# Designing a nanobody against an Acinetobacter crAss001_48 related protein

The target is a crAss001_48 related protein from Acinetobacter, possibly a single domain of it: MPNLSDKYIHKTDGTVIRAIQFSQENFINDHKLLRLLQQSRQFEINRYDFGMLENQFSLHLSAKTGELKQVKDNDWILLDNFGVFHVIDSSTFNETYQKAAEGWLVRVKVEQVELNRKLEALSPVVSQTVKPAAMSEKQWELLNRQWFHMTQYNQILIERIAEAEQQ

The starting nanobody, numbered sequentially rather than by an antibody scheme: EVQLVESGGGTVQPGGSLRLSCEVSGTGLIIYSTGWDRQAPGKQRELVATITNRGKTNYADSVKGRFAISRDKDKNTVYLEMNNLKPEDTAVYYCDVFGSRRDSTRVTYSWGQGTQVTVSS

Backbone model:
């Protein structure tokens, strides 16, 4: 049974979040989830079992604006690293996130994404045919060497991730 | 307002048994599920067992086969039978409830003050 201790990694930016798929049927027995949602002060739970159908509840996420967004059956509840909750539908979740298979693989994926961002930031500088005027010749040479080694390291990380995911 | 009073805690040797009780009261109270959490010193609070108003139970893996949750609908009381107790079961045990008042659509999760269980050699 999934709970918010399960970690997922954003497929493109490597962000690790905690998430759970909401089950209308099962959530009243998930007291860990209920406690977390109430203590967060970001959710509202209401009943509508005044008729003959017992245990019928609606769960809403409160936006900062005071607007309420209903959490529907099979939607995903996400908890970011700042303690803020988000809700997205199942198709969006599956397109965006994948389950962290192991702690080490999550760390490798995060490292690869962060390294790639650094490479993207350096690319405009190192791809120039003329050294920036504010940079010494020695610093320019070192930056190009750094770029080369970072590129090789990034490729190894990509290969490690691909090898782990073949299984 | 919902009030929960836990009892039955104490000190016991490893392998021993305890029965925790929780009386749940409140004006116009509708109870959907009840249960027990526990928190050991320096540890995070963890779920132990729950039972819904239809009798569906849920147990933490660490207590399956050793603990049994039950309820008495007539007394609004929930019980936790704890058998084959181990030192790692030492914690404050909290009774909790997911419920509402009849005059409100709002549903809330509430818990009691807790009762200490100590398993020591």
């Amino acid at each position: 049974m999934p709970n918010l201790s399960d970690k997922y990694i954003h497929k493109t930016d490597g962000t690790v979040i905690r998430a759970i798929q909401f089950s209308q049927e099962n959530f009243i027995n998930d007291h860990k989830l209920l406690r977390l949602l109430q203590q967060s002060r970001q959710f509202e739970i209401n009943r509508y079992d005044f008729g003959m159908l017992e245990n019928q509840f609606s769960l809403h996420l409160s936006a900062k604006t005071g607007e309420l967004k209903q959490v529907k059956d099979n939607d995903w509840i996400l908890l970011d690293n700042f303690g803020v909750f988000h809700v997205i539908d199942s198709s969006t979740f599956n397109e965006t996130y994948q389950k962290a298979a192991e702690g080490w693989l999550v760390r490798v994926k995060v490292e690869q994404v962060e390294l790639n961002r650094k490479l993207e930031a350096l690319s405009p500088v190192v791809s120039q045919t003329v050294k920036p005027a504010a940079m010494s010749e020695k610093q320019w040479e070192l930056l190009n060497r750094q770029w080369f080694h970072m590129t090789q390291y990034n490729q190894i990380l990509i290969e490690r991730i691909a090898e782990a995911e073949q299984q | 307002e919902v009030q929960l009073v836990e009892s039955g805690g104490g000190t016991v040797q490893p392998g021993g048994s305890l029965r925790l009780s929780c009386e749940v009261s409140g004006t116009g109270l509708i109870i959907y599920s009840t249960g027990w959490d526990r928190q050991a010193p320096g540890k995070q609070r963890e779920l132990v067992a729950t039972i819904t108003n239809r009798g569906k139970t849920n147990y933490a893996d660490s207590v399956k086969g050793r603990f049994a949750i039950s309820r008495d609908k007539d007394k609004n009381t929930v019980y936790l039978e704890m058998n084959n107790l181990k030192p790692e079961d030492t914690a404050v045990y909290y009774c909790d409830v997911f419920g509402s008042r009849r005059d409100s659509t709002r549903v809330t999760y509430s818990w009691g003050q807790g009762t200490q269980v100590t398993v020591s050699s």

Every structure and every effect on binding described here comes from computation, not experiment.

## Step 1. Arg106 to Lys, Val107 to Ala

The bottom line on these CDR3 swaps is improved predicted binding. Arg106 forms a salt bridge with the target's Glu44, whereas Lys106 only grazes target Ile45 and Asn46. Ala107 keeps valine's backbone hydrogen bonding to Ile45 and its packing on Ile45 and Phe57, but no longer packs on Asn46 or Arg47. These losses do not explain the gain, though they suggest the salt bridge is dispensable. The variant becomes the template, the design on which further swaps are made.

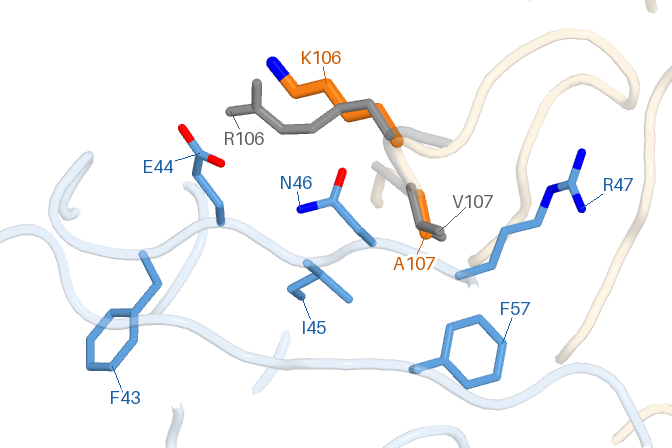
Arg106 to Lys and Val107 to Ala beside target Glu44, Ile45 and Phe57, with old side chains gray, new ones orange and target residues blue. Only one of the repeated predictions is pictured each time, with dashes for its possible hydrogen bonds; the text counts only contacts that most of the models share.

## Step 2. Ser33 to Gln, Asp96 to Asn

This variant looks like a far worse binder than the template in the prediction. Ser33 in CDR1 hydrogen-bonds to the target's Ile28 backbone and to His31, which also bonds to Asp96 in CDR3. After the swaps the nanobody shifts: Gln33 meets target Trp147, and Asn96 merely brushes Gln155. A longer side chain at 33 or the lost charge at 96 may disrupt the network around His31. The template stays.

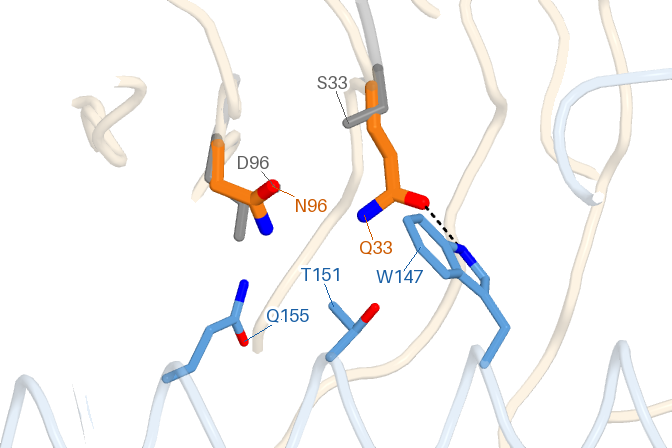
Ser33 to Gln and Asp96 to Asn, with target Trp147, Thr151 and Gln155.

## Step 3. Ser33 to Phe, Phe98 to Val

The computed verdict is a large loss, and no reliable complex emerges. Phenylalanine at 33 lacks the hydroxyl that serine offers the target. In CDR3, Phe98 covers a hydrophobic patch of target Ile28, Leu34, Ile45 and Phe57, which valine may be too short to reach. Either swap could be responsible, and neither is kept.

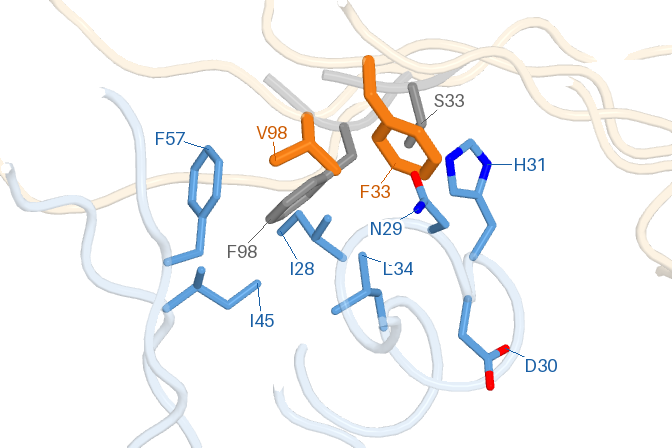
Ser33 to Phe and Phe98 to Val, with target Ile28, His31, Leu34 and Phe57.

## Step 4. Ile30 to Val, Phe98 to Tyr

The upshot is much poorer predicted binding, without a dependable placement. Ile30 in CDR1 only skims target Arg47, so suspicion falls more on position 98. Tyrosine would bring a hydroxyl into the hydrophobic patch, where it might lose water without finding a partner. The template is unchanged.

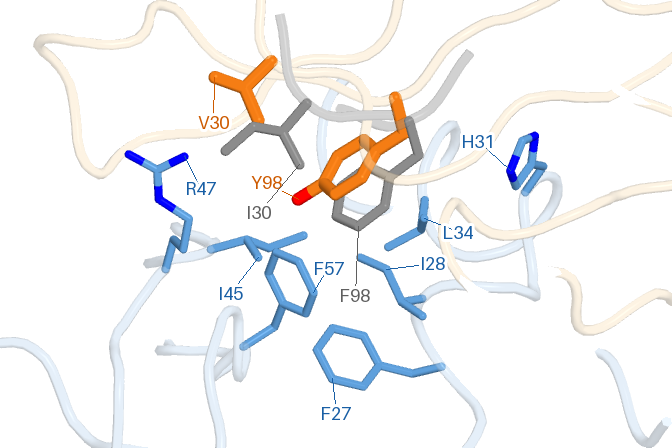
Ile30 to Val and Phe98 to Tyr, with target Ile28, Leu34, Arg47 and Phe57.

## Step 5. Ser100 to Asp, Lys106 to Gln

This CDR3 variant is expected to bind far more weakly than the template, and its position on the target is uncertain. Ser100 hydrogen-bonds to target Arg47, while Lys106 makes little contact. Aspartate might seem a natural partner for arginine, and the contacts do not explain the result. Both swaps are dropped.

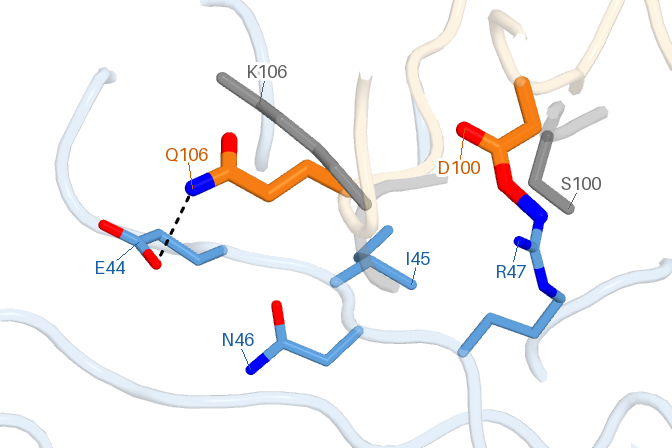
Ser100 to Asp and Lys106 to Gln, with target Glu44, Asn46 and Arg47.

## Step 6. Tyr32 to Arg, Lys56 to Glu, Asp103 to Ser, Thr105 to His

The calculation returns a large loss and no trustworthy complex. In the template, Tyr32 of CDR1 rests on target Phe57, and Lys56 of CDR2 hydrogen-bonds to Asn26. In CDR3, Asp103 grazes target Arg47, while Thr105 bonds to Asn46 and pairs backbones with Arg47. Trading an aromatic ring for a positive charge near Arg47 is one plausible cause among several. The template stands.

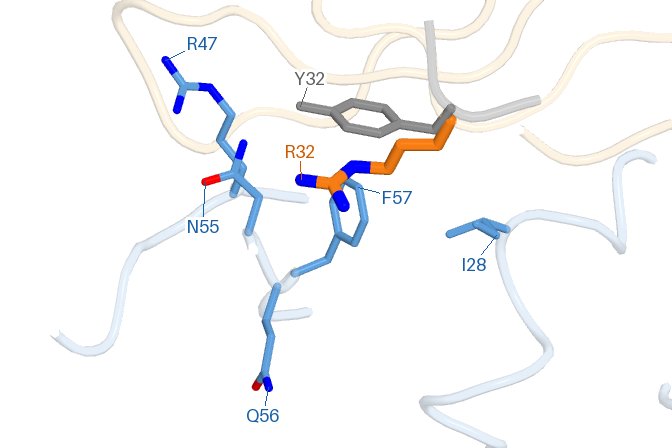
Tyr32 to Arg, with target Arg47, Asn55 and Phe57.

## Step 7. Thr34 to Ser, Lys56 to Leu, Thr105 to Val, Tyr109 to Asn

Taken together, these swaps give much poorer predicted binding and no settled placement. Leu56 and Val105 cannot make the side-chain hydrogen bonds of their predecessors. Tyr109 in CDR3 lies against His31, Leu34 and Arg35 of a target helix, a surface that small, polar asparagine probably covers poorly. Thr34 in CDR1 has only slight contact with His31. None is carried forward.

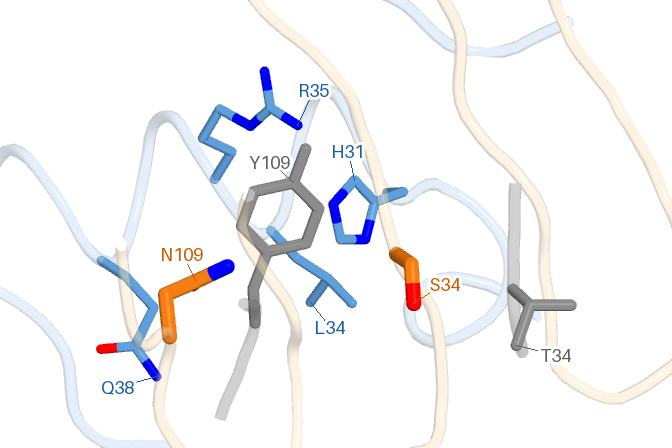
Thr34 to Ser and Tyr109 to Asn, with target His31, Leu34, Arg35 and Gln38.

## Step 8. Thr34 to Leu, Phe98 to Leu

The modelled variant looks like a better binder than the template. The nanobody's Leu34, like threonine, only brushes target His31. Leu98 keeps the packing on target Ile28 and Leu34 but gives up Ile45 and Phe57.

Elsewhere, the nanobody's Tyr32 gains target Leu59 and its Arg102 forms a salt bridge with target Glu54, while the hydrogen bonds from Ser100 to Arg47 and from Thr105 to Asn46 disappear. Leucine may preserve enough hydrophobic contact while letting the loops settle differently, although neither swap can be credited alone. This is the new template.

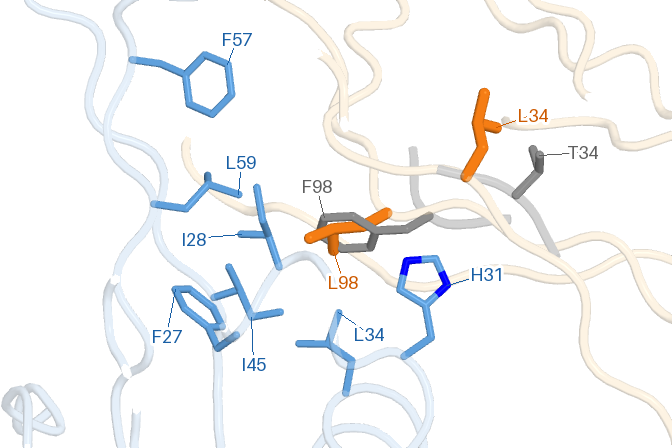
Thr34 to Leu and Phe98 to Leu, with target Ile28, His31, Leu34 and Phe57.

## Step 9. Leu34 to Thr, Arg54 to Ile, Arg101 to Asp, Arg102 to Gln

The predicted verdict is a large loss. Arg102 in CDR3 holds target Glu54 by a salt bridge and Arg47 through its backbone, whereas the other three residues contribute little direct contact. The variant docks differently, with Ile54 of CDR2 on target Glu44, Asp101 grazing His31, and Thr34 and Gln102 without steady partners. Removing three positive charges may contribute. The template is retained.

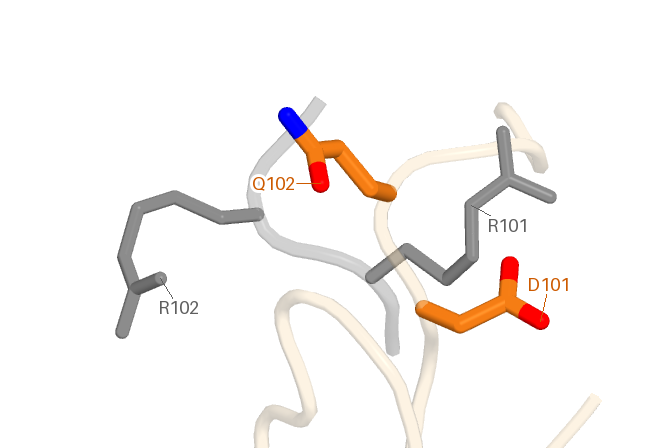
Arg101 to Asp and Arg102 to Gln, with no target residue near enough to be drawn.

## Step 10. Asn58 to Gly, Tyr109 to Arg

The net result is much weaker computed binding. Asn58 in CDR2 lightly touches target Asn29, and glycine makes no steady contact. Arginine at 109 would put a positive charge beside target Arg35, which may be why the nanobody docks another way. There Arg109 bonds to the backbone of target Tyr48, yet still lies near a like charge, Arg47. Neither swap is kept.

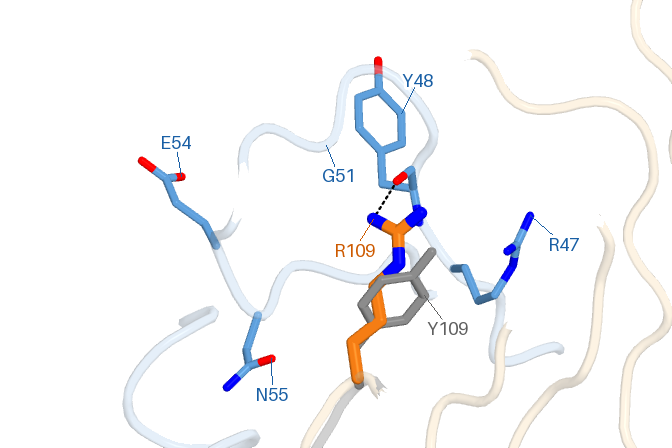
Tyr109 to Arg, with target Arg47, Tyr48 and Glu54.

## Step 11. Ser33 to Leu, Thr50 to Leu

This variant is predicted to be a far worse binder than the template, with no convincing complex. Thr50 in CDR2 hydrogen-bonds to both the backbone and side chain of target Asn29 and packs on His31, close to where Ser33 bonds. Two leucines remove both hydroxyls and add bulk, probably spoiling a snug polar site. The template stays.

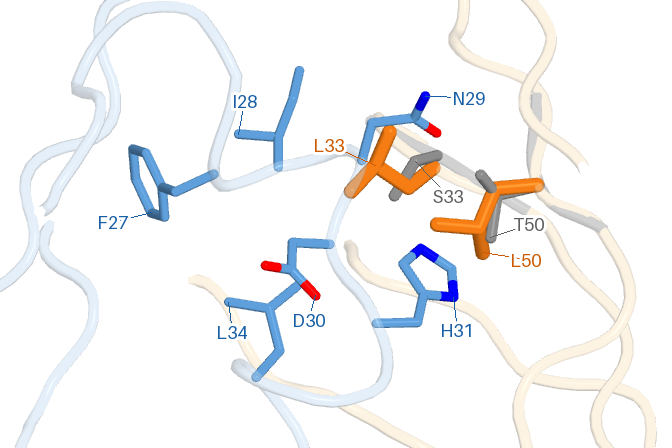
Ser33 to Leu and Thr50 to Leu, with target Ile28, Asn29 and His31.

## Step 12. Ile30 to Leu, Gly35 to Arg, Thr52 to Ser, Ala107 to Ser

The model's verdict is a large loss, with the nanobody's placement in doubt. Gly35 in CDR1 just reaches target His31, so arginine may crowd that helix. Serines could also weaken the packing of Thr52 on target Ile28 and Asn29, and of Ala107 on Ile45 and Leu59. Ile30 is peripheral. All four swaps are discarded.

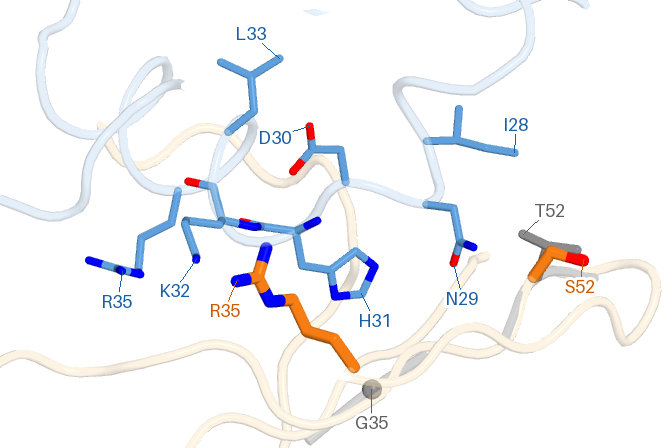
Gly35 to Arg and Thr52 to Ser, with target Ile28, Asn29, His31 and Arg35.

## Step 13. Thr108 to Asp, Tyr109 to Leu

The bottom line for this CDR3 pair is much poorer predicted binding. Asp108 skims target Gln38 as threonine does. Leu109 keeps tyrosine's packing on His31, Leu34 and Arg35 and its backbone bond to Gln38, so the local contacts do not explain the drop.

Farther off, the nanobody's Trp111 gains Arg35, but Tyr32 leaves Leu59, Thr52 leaves Ile28, and Thr50 loses a bond to Asn29. The nanobody may sit less well overall. The template is unchanged.

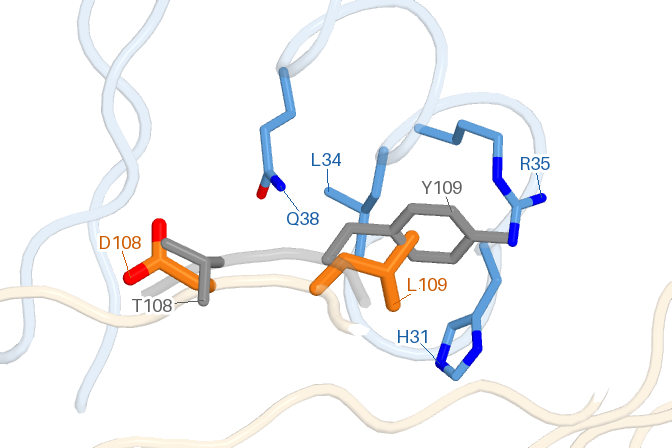
Thr108 to Asp and Tyr109 to Leu, with target His31, Leu34, Arg35 and Gln38.

## Step 14. Gly99 to Ala, Ala107 to Val

In the model, this variant looks like a worse binder than the template. Position 99 in CDR3 has no steady target contact either way. Val107 keeps its hold on target Ile45 and trades Leu59 for Asn46, Arg47 and Phe57. Thr105 regains its bond to Asn46, but Tyr32 loses Leu59, Thr52 loses Ile28, and the Arg102 salt bridge breaks. Replacing a flexible glycine may reshape the loop, though the cause is not isolated. Neither swap is kept.

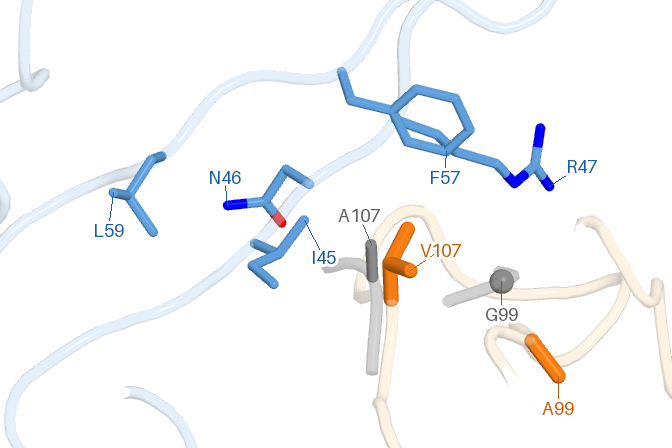
Gly99 to Ala and Ala107 to Val, with target Ile45, Asn46, Arg47 and Phe57.

## Step 15. Leu34 to Met, Ala107 to Val, Thr108 to Asp, Tyr109 to Leu

The computed verdict is a gain. Met34 still only brushes target His31, and positions 108 and 109 keep their contacts. Val107 retains Ile45 and exchanges Leu59 for Asn46. The nanobody's framework Leu47 now packs on target Asp30, and Thr50 and Asn58 replace Thr52 against Asn29. Arg102 loses its links to target Arg47 and Glu54.

Asp108 and Leu109 fare badly in step 13, so adding Met34 and Val107 reverses their predicted effect, perhaps by reseating the nanobody. The variant becomes the template.

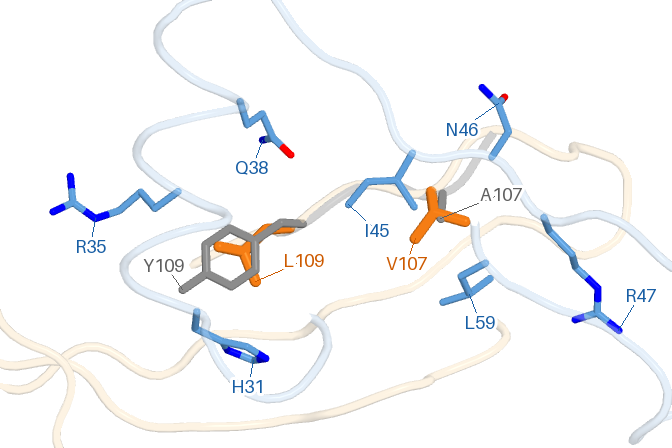
Ala107 to Val and Tyr109 to Leu, with target His31, Arg35, Ile45 and Asn46.

## Step 16. Ser33 to Gln, Leu98 to Asn

The outcome is much poorer predicted binding. Ser33's hydrogen bonds and Leu98's hydrophobic packing both vanish as the nanobody moves to another site. There Gln33 lies on target Ser127 and Trp147, while Asn98 contacts Trp147 and Thr151. Polar asparagine is probably a poor match for the original patch, and glutamine may again be too long. The template stays.

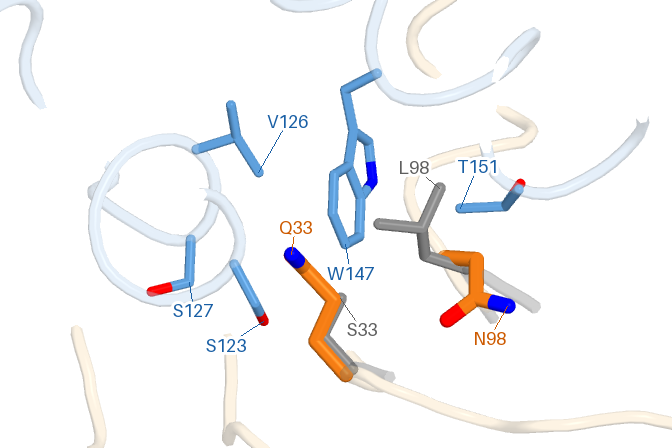
Ser33 to Gln and Leu98 to Asn, with target Ser127, Trp147 and Thr151.

## What the target wants from a binder

The best design comes from step 15. It carries Met34, Leu98, Lys106, Asp108 and Leu109, with the original Val107 restored, and is predicted to bind far better than the start through a confidently modelled interface.

Its sequence is: EVQLVESGGGTVQPGGSLRLSCEVSGTGLIIYSMGWDRQAPGKQRELVATITNRGKTNYADSVKGRFAISRDKDKNTVYLEMNNLKPEDTAVYYCDVLGSRRDSTKVDLSWGQGTQVTVSS

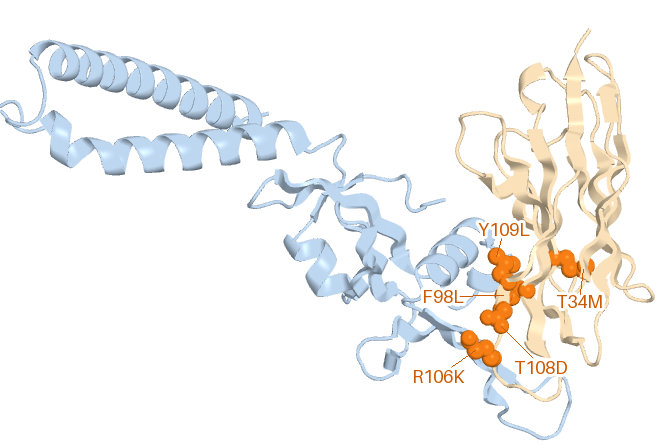
The final complex, with the target pale blue, the nanobody pale orange and side chains that differ from the start as orange spheres.

The predictions favor short polar side chains around the target's Ile28, Asn29 and His31. The nanobody's Ser33, Thr50, Asn58 and Asp96 supply this hydrogen-bond network, with Lys56 reaching target Asn26.

They also favor hydrophobic cover next to it: Leu98 on target Ile28 and Leu34, Tyr32 on Phe57 and Leu59, and Leu109 against the helix bearing His31 and Arg35. In CDR3, Thr105 and Val107 pair backbones with the target strand at Arg47 and Ile45. Alanine or valine can serve at 107, and tyrosine or leucine at 109, depending on the other swaps. The nanobody's Asp37 forms a salt bridge with target Arg35, whereas salt bridges to Glu44 and Glu54 appear optional.

The predictions argue against larger residues at 33 and 50, valine or polar residues at 98, asparagine at 109, and new arginines at 32, 35 or 109. Because no swap is tested alone, these preferences remain inferences from combinations.